# A β-sheet minibinder on the helical face of Q553D3

A site that mixes hydrocarbon with charge poses a double problem: a binder must cover the nonpolar surface without burying charged groups unpaired. The helical face of the target, UniProt Q553D3, presented this problem to a 94-residue minibinder. All structures and binding effects described here came from computation rather than experiment.

Target sequence: NRFKSVNELYSTELSYLNSLLILRDFYFIPMEVEARVTKLFKSEEINKVFSNLKSILQISTEITHLLEERLSVSPVKIGDIFVKFAPIFKIYVEYVNNFDKVAPQLKAMTENPQSKKFFSEQRNKSRVATDINSLLIMPVQRCPRYELLLREILKHTQEDHVEFKNIKSAYESIKDINKYINDR

Starting binder: SRVKLLIFVDGDSPEKLEEFAERVIEEARKLAEKLGGKIRVEVLEDGNKLFIVITIKGLTPEEAKEIAERLEELAEELAKKLGLMVMIMEEISK

The two are predicted to dock like this:
Amino acid sequence: NRFKSVNELYSTELSYLNSLLILRDFYFIPMEVEARVTKLFKSEEINKVFSNLKSILQISTEITHLLEERLSVSPVKIGDIFVKFAPIFKIYVEYVNNFDKVAPQLKAMTENPQSKKFFSEQRNKSRVATDINSLLIMPVQRCPRYELLLREILKHTQEDHVEFKNIKSAYESIKDINKYINDR
Amino acid sequence: SRVKLLIFVDGDSPEKLEEFAERVIEEARKLAEKLGGKIRVEVLEDGNKLFIVITIKGLTPEEAKEIAERLEELAEELAKKLGLMVMIMEEISK
């Protein structure tokens, strides 16, 4: 039903945001500290691994906050959020285009035993069993996931529902953005 | 009423991005003070990209709409003048 599909959009956004926060707090920031203090990493290596992660994190943070506000009032209206954010999702192109370089870069870095130890220690500190590679692919998967989630919401939204037009517009906008990202 | 503006800015010049941010934030602070609103500003820099989140609370519905329109117009005009790309989302709520 419609309630379940809208709640799934929110709950998966929150889970996605939490994964992005783990990347920032347990990997990106500590790696920048090590680059400055111990020289364990070069800035070029860090930038190749994370690309524009900070921009993606900010987008998810704002979407999460908006969804929380919208879910707290009746009727629940969320389609306009995605219509408005669709143009901004173009920044995902940079992340997606860089992703083929991430696994080889991490492999090269972990040939150094000190770097391998660093990644193991940070994973333990995060208390998340998921390795950094599994976290880093999540932004690559998120925009296609938005399309599927919006399609499911549209499927459960009757044509005379107050939100039908906005959900349909959101779905079409994200579909276009996914094509844009894929063609680049 | 509350207004929230998310402003995404992209360009090749750190100096122009800084000028954009300073002028938009200064105007937002002036409008909030004039209308008795409480303002919060958050800025994130990511390479040649800048995110500005402006939240102003304590407004009438008419004041919230006016501030949103004024700041959006300023941001679009300034981005065009400085050769920056801008995308703006605004939200007005109770």
């Amino acid at each position: 039903n419609r309630f379940k599909s809208v709640n799934e959009l929110y709950s998966t956004e929150l889970s996605y945001l939490n994964s992005l926060l783990i990347l920032r707090d347990f990997y990106f920031i500590p790696m920048e500290v090590e680059a400055r203090v111990t020289k364990l990493f070069k800035s070029e290596e860090i930038n190749k691994v994370f690309s524009n992660l900070k921009s993606i994190l900010q987008i998810s943070t704002e979407i999460t906050h908006l969804l929380e506000e919208r879910l707290s009032v009746s009727p629940v209206k969320i389609g306009d959020i995605f219509v408005k954010f669709a143009p901004i999702f173009k920044i995902y192109v940079e992340y997606v285009n860089n992703f083929d370089k991430v696994a080889p870069q991490l492999k090269a870095m972990t040939e150094n035993p000190q770097s391998k130890k660093f990644f193991s220690e940070q994973r333990n500190k995060s208390r998340v069993a998921t390795d950094i590679n599994s976290l880093l692919i999540m932004p690559v998967q998120r925009c296609p996931r938005y399309e599927l989630l919006l399609r499911e919401i549209l499927k459960h939204t009757q044509e005379d529902h107050v939100e039908f037009k906005n959900i349909k517009s959101a779905y079409e906008s994200i579909k276009d953005i996914n094509k844009y990202i894929n063609d680049r | 009423s509350r207004v929230k503006l998310l402003i995404f800015v992209d360009g090749d010049s750190p100096e122009k991005l800084e000028e954009f941010a300073e002028r938009v934030i200064e105007e937002a602070r002036k409008l909030a003070e004039k209308l008795g609103g409480k303002i919060r500003v958050e800025v994130l820099e990511d390479g040649n990209k800048l995110f500005i989140v402006i939240t102003i609370k304590g407004l009438t519905p008419e004041e919230a709409k006016e501030i949103a329109e004024r700041l959006e117009e300023l941001a679009e005009e300034l981005a065009k003048k400085l050769g920056l790309m801008v995308m703006i989302m605004e939200e007005i709520s109770k």

Initially, binder Leu6 lay against target Glu62 and Phe85, and binder Phe51 against target Ser55, Gln58 and Ile59. Each candidate was compared with its parent sequence, the best design up to that point.

## L6S and F51H

The candidate carrying L6S and F51H scored far below the starting binder. No reliable binding pose emerged. Placing polar groups on strands 1 and 3 probably removed nonpolar cover from target Phe85 and Ile59, although the two effects could not be separated.

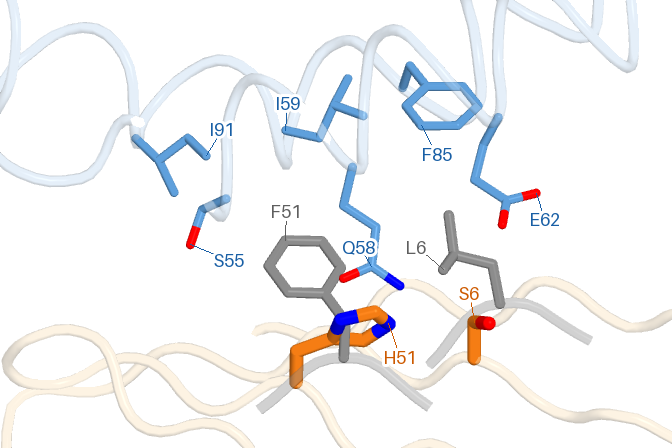
L6S and F51H are shown near target Ile59, Glu62 and Phe85, with old side chains gray, new ones orange and target residues blue. Dashes in these pictures mark polar contacts in a single prediction; the text goes by what most predictions agree on, which may be fewer bonds.

## L6F and K49R

With L6F and K49R, the binder ranked far better and became the parent sequence. Binder Phe6 still touched target Glu62 and Phe85, while Arg49 preserved the packing against target Ile91 and salt bridge to Glu94. Elsewhere, the backbone of binder Ile88 gained a hydrogen bond to target Lys84, and binder Phe8 left target Ile91. The larger ring may have filled the interface better than leucine, but neither mutation was tested alone.

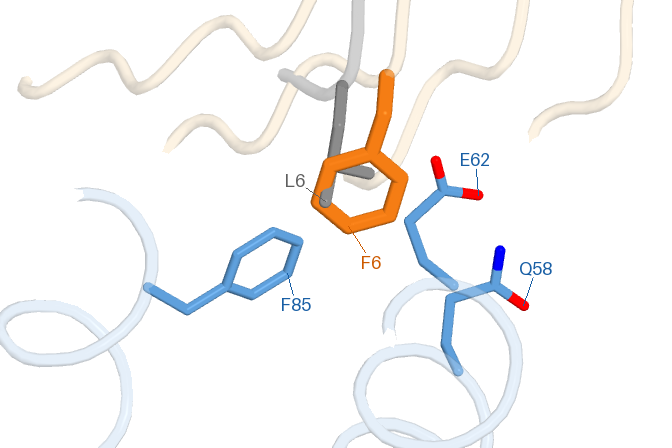
L6F is shown beside target Gln58, Glu62 and Phe85.

## F51L

F51L alone was predicted to bind far worse. The phenyl ring had spanned target Ser55, Gln58 and Ile59, whereas the leucine variant could not be placed with confidence. Hydrophobicity alone seemed insufficient without the broad, flat ring.

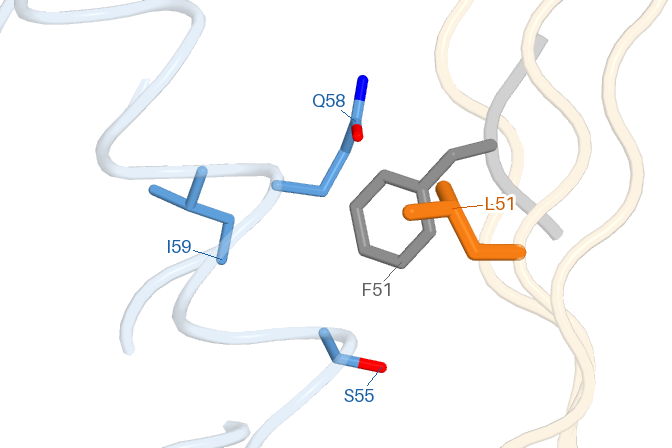
F51L appears with target Ser55, Gln58 and Ile59.

## K4Q and L44Y

Combining K4Q with L44Y gave a candidate that ranked far worse, with no dependable pose. Glutamine lacked the charge that had paired binder Lys4, on strand 1, with target Glu62. Tyrosine added bulk on strand 2, where Leu44 had met target Lys54 and Gln58. Either could have been responsible.

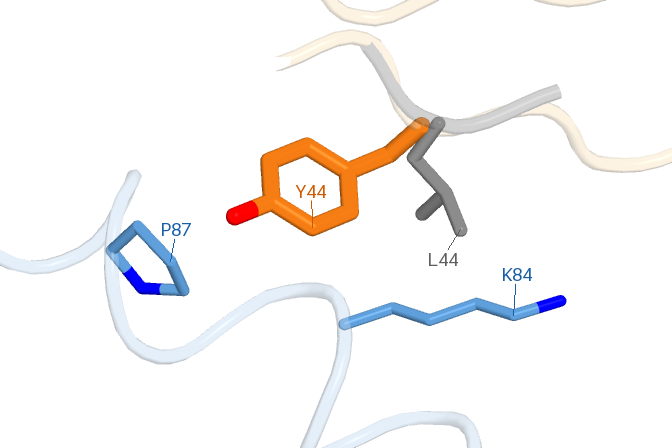
L44Y is shown near target Lys84 and Pro87, with the old binder overlaid on the new pose.

## F6W and R49K

The candidate with F6W and R49K was predicted to bind far worse, and its position on the target was unresolved. Binder Arg49 had touched target Ile91 and paired with Glu94, contacts that lysine had also made in the starting binder. Suspicion therefore fell on tryptophan, which may have been too large for the space binder Phe6 had occupied against target Glu62 and Phe85.

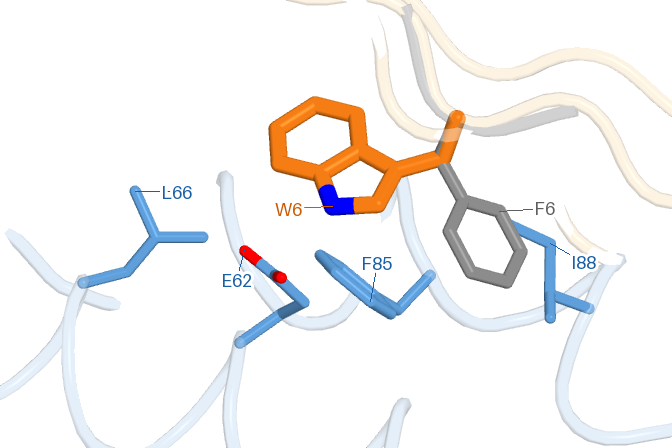
F6W appears with target Glu62, Leu66, Phe85 and Ile88, with the old binder superimposed on the new pose.

## K4H and E45D

K4H with E45D scored far below the parent sequence, and its placement was uncertain. Binder Glu45, on strand 2, had only grazed target Lys54. The likelier cause was therefore histidine, which is mostly neutral and a poor salt-bridge partner for target Glu62.

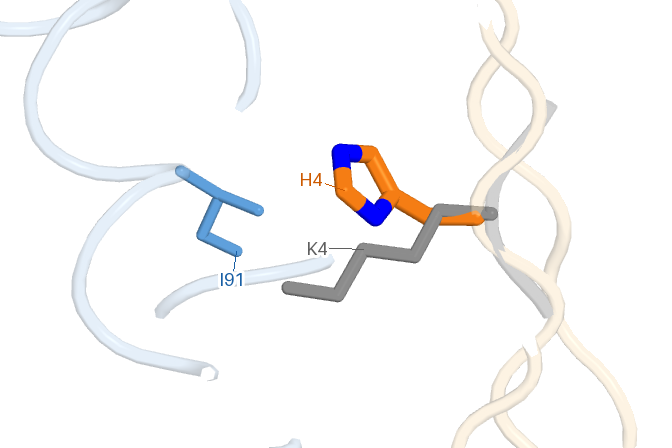
K4H is shown near target Ile91, with the old binder overlaid on the new pose.

## F6K and M87Y

The F6K and M87Y candidate ranked far worse and found no convincing pose. Binder Met87, on strand 4, had touched target Lys84, Phe85 and Ile88. Tyrosine might have disturbed that packing, but burying lysine's charge where Phe6 had met target Phe85 was also a plausible cost.

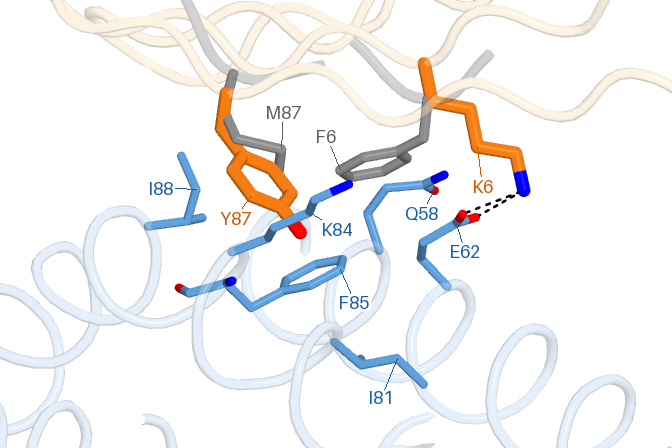
F6K and M87Y appear with target Glu62, Lys84, Phe85 and Ile88.

## K4R and F8M

K4R and F8M together scored above the parent sequence and were carried forward. Binder Arg4 kept the salt bridge to target Glu62 and also reached His65, while binder Met8 took over phenylalanine's contact with target Ile88. Binder Arg49 exchanged its salt bridge to target Glu94 for a hydrogen bond to Ser55. On strand 2, Leu44 lost packing, but the Glu45 backbone gained a hydrogen bond to target Lys54. Arginine's longer reach may have helped, though its share was not isolated.

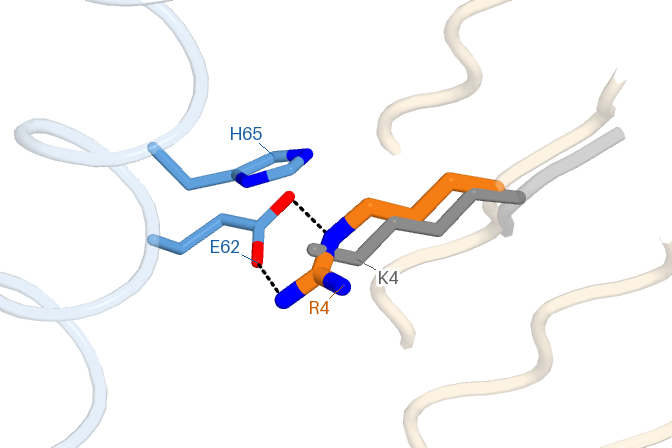
K4R is shown with target Glu62 and His65.

## F51Y, I88Q and M89Q

With F51Y, I88Q and M89Q, predicted binding was far worse, and the complex was poorly defined. One mutation added a hydroxyl to the ring facing target Ile59. Another replaced binder Ile88, whose backbone had bonded to target Lys84. The third put an amide where binder Met89 had touched target Leu66, Ile81, Lys84 and Phe85. The added polarity may have been costly to bury.

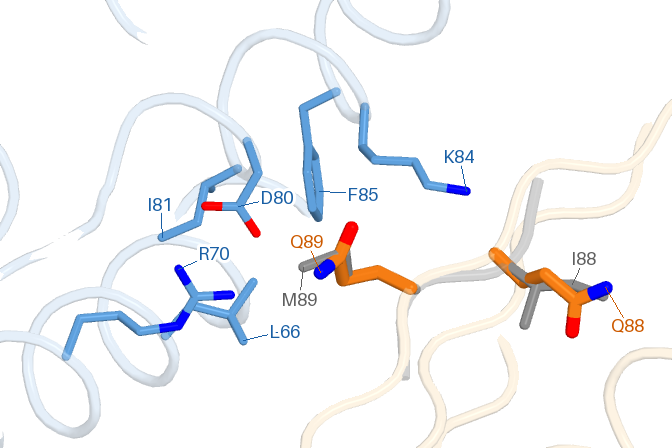
I88Q and M89Q appear near target Leu66, Ile81, Lys84 and Phe85.

## R4Y, F6Y and S93K

A candidate bearing R4Y, F6Y and S93K scored far below the parent sequence and lacked a trustworthy pose. It gave up the charge paired with target Glu62 and added a hydroxyl to the ring beside target Phe85. Binder Ser93 had only brushed target Glu69, making its replacement a less likely cause.

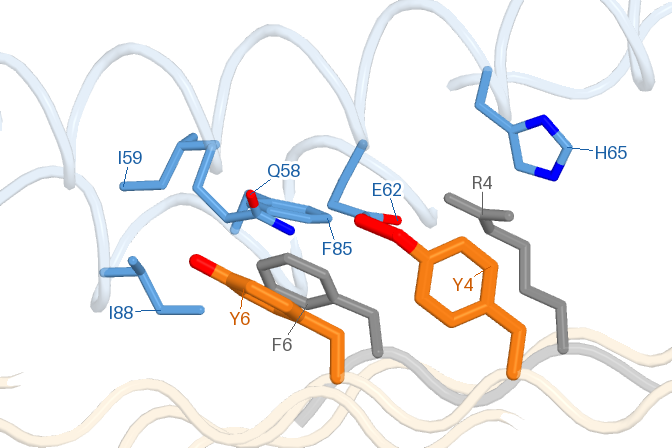
R4Y and F6Y are shown near target Glu62, His65 and Phe85.

## F6Y

On its own, F6Y ranked far worse. Binder Phe6 had rested against target Glu62 and Phe85, and one extra hydroxyl left the pose in doubt. The site apparently lacked either room or a suitably placed hydrogen-bond partner for it.

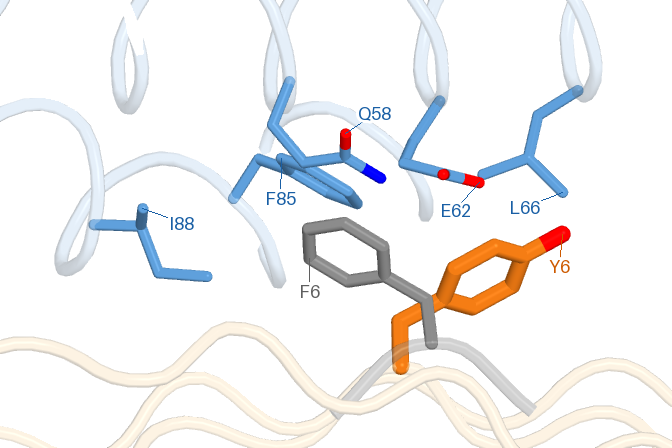
F6Y appears among target Gln58, Glu62, Leu66, Phe85 and Ile88.

## D10E, M87W and M89I

The combination of D10E, M87W and M89I was predicted to bind better and became the parent sequence. On strand 1, Asp10 had made no steady contact, but the longer Glu10 formed a salt bridge to target Lys90. Binder Trp87 kept methionine's contact with target Ile88 and traded Lys84 and Phe85 for Lys90. Binder Ile89 stayed against target Lys84 and Phe85, leaving Leu66 and Ile81 for Ile88. Together, the new contacts seemingly outweighed a lost backbone hydrogen bond to target Lys84.

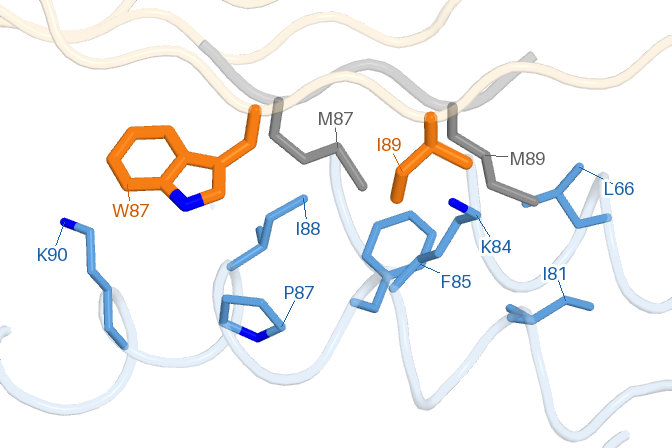
M87W and M89I are shown with target Lys84, Phe85, Ile88 and Lys90.

## M8F and W87Y

M8F with W87Y scored slightly below the parent sequence. Binder Phe8 touched target Ile88 but lost methionine's contact with Ile91. Binder Tyr87 lay against target Pro87 and Ile88 and hydrogen-bonded to the Lys84 backbone, while target Lys90 lost both its ring contact and its salt bridge. These exchanges may have nearly cancelled.

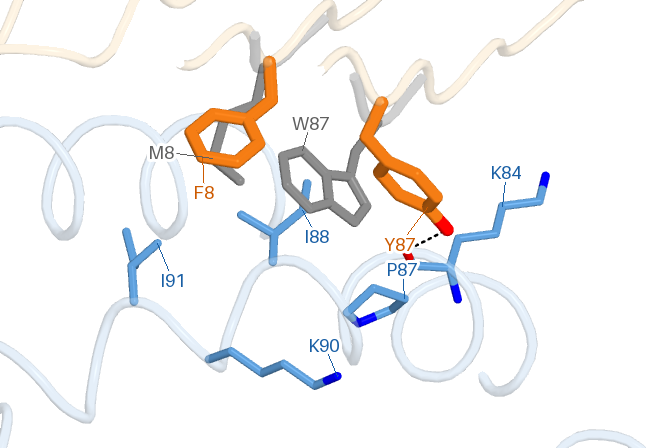
M8F and W87Y appear with target Lys84, Pro87, Ile88, Lys90 and Ile91.

## F6H and R49Y

Introducing F6H and R49Y made the binder rank far worse, with no clear pose. Histidine brought polarity where Phe6 had touched target Gln58, Ile59, Glu62 and Phe85. Tyrosine replaced an arginine that had bonded to target Ser55 and leaned on Ile91. Either change could have outweighed any relief of repulsion from target Lys90.

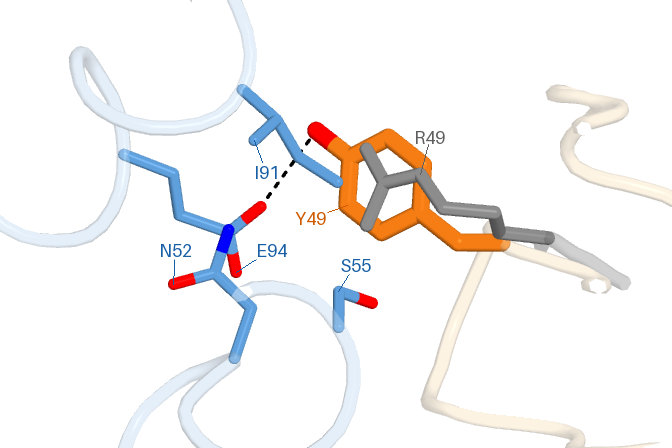
R49Y is shown near target Asn52, Ser55, Ile91 and Glu94.

## What the target wanted

The best design carried K4R, L6F, F8M, D10E, K49R, M87W and M89I. It ranked far better than the start and had a confidently predicted interface.

Final binder: SRVRLFIMVEGDSPEKLEEFAERVIEEARKLAEKLGGKIRVEVLEDGNRLFIVITIKGLTPEEAKEIAERLEELAEELAKKLGLMVWIIEEISK

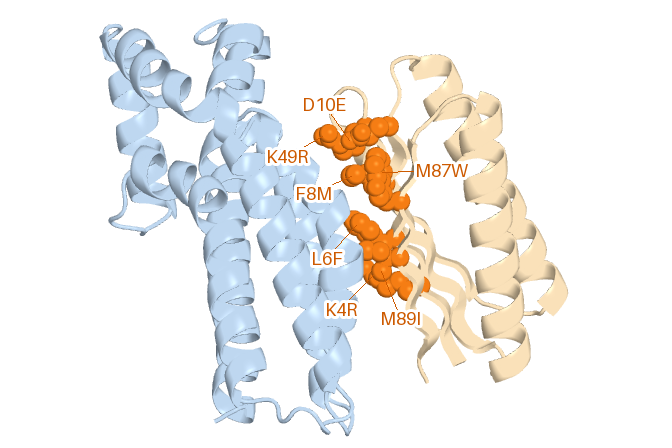
The final complex is shown with the target pale blue, the binder pale orange and side chains differing from the start as orange spheres.

The predictions favored phenylalanine at binder positions 6 and 51, covering the target surface around Gln58, Ile59 and Phe85. Beside this core, they favored a combination of binder Met8, Trp87 and Ile89 around target Ile88. At the rim, the preferred design paired binder Arg2, Arg4, Glu10 and Glu91 with target Glu69, Glu62, Lys90 and Arg70, respectively, while binder Asp46 and Arg49 hydrogen-bonded to target Ser55.

The clearest binder substitutions to avoid were tyrosine at position 6 and leucine at 51, each tested alone. With less certainty, the combined mutations also argued against other polar or oversized side chains at those positions, and against removing the positive charge at position 4.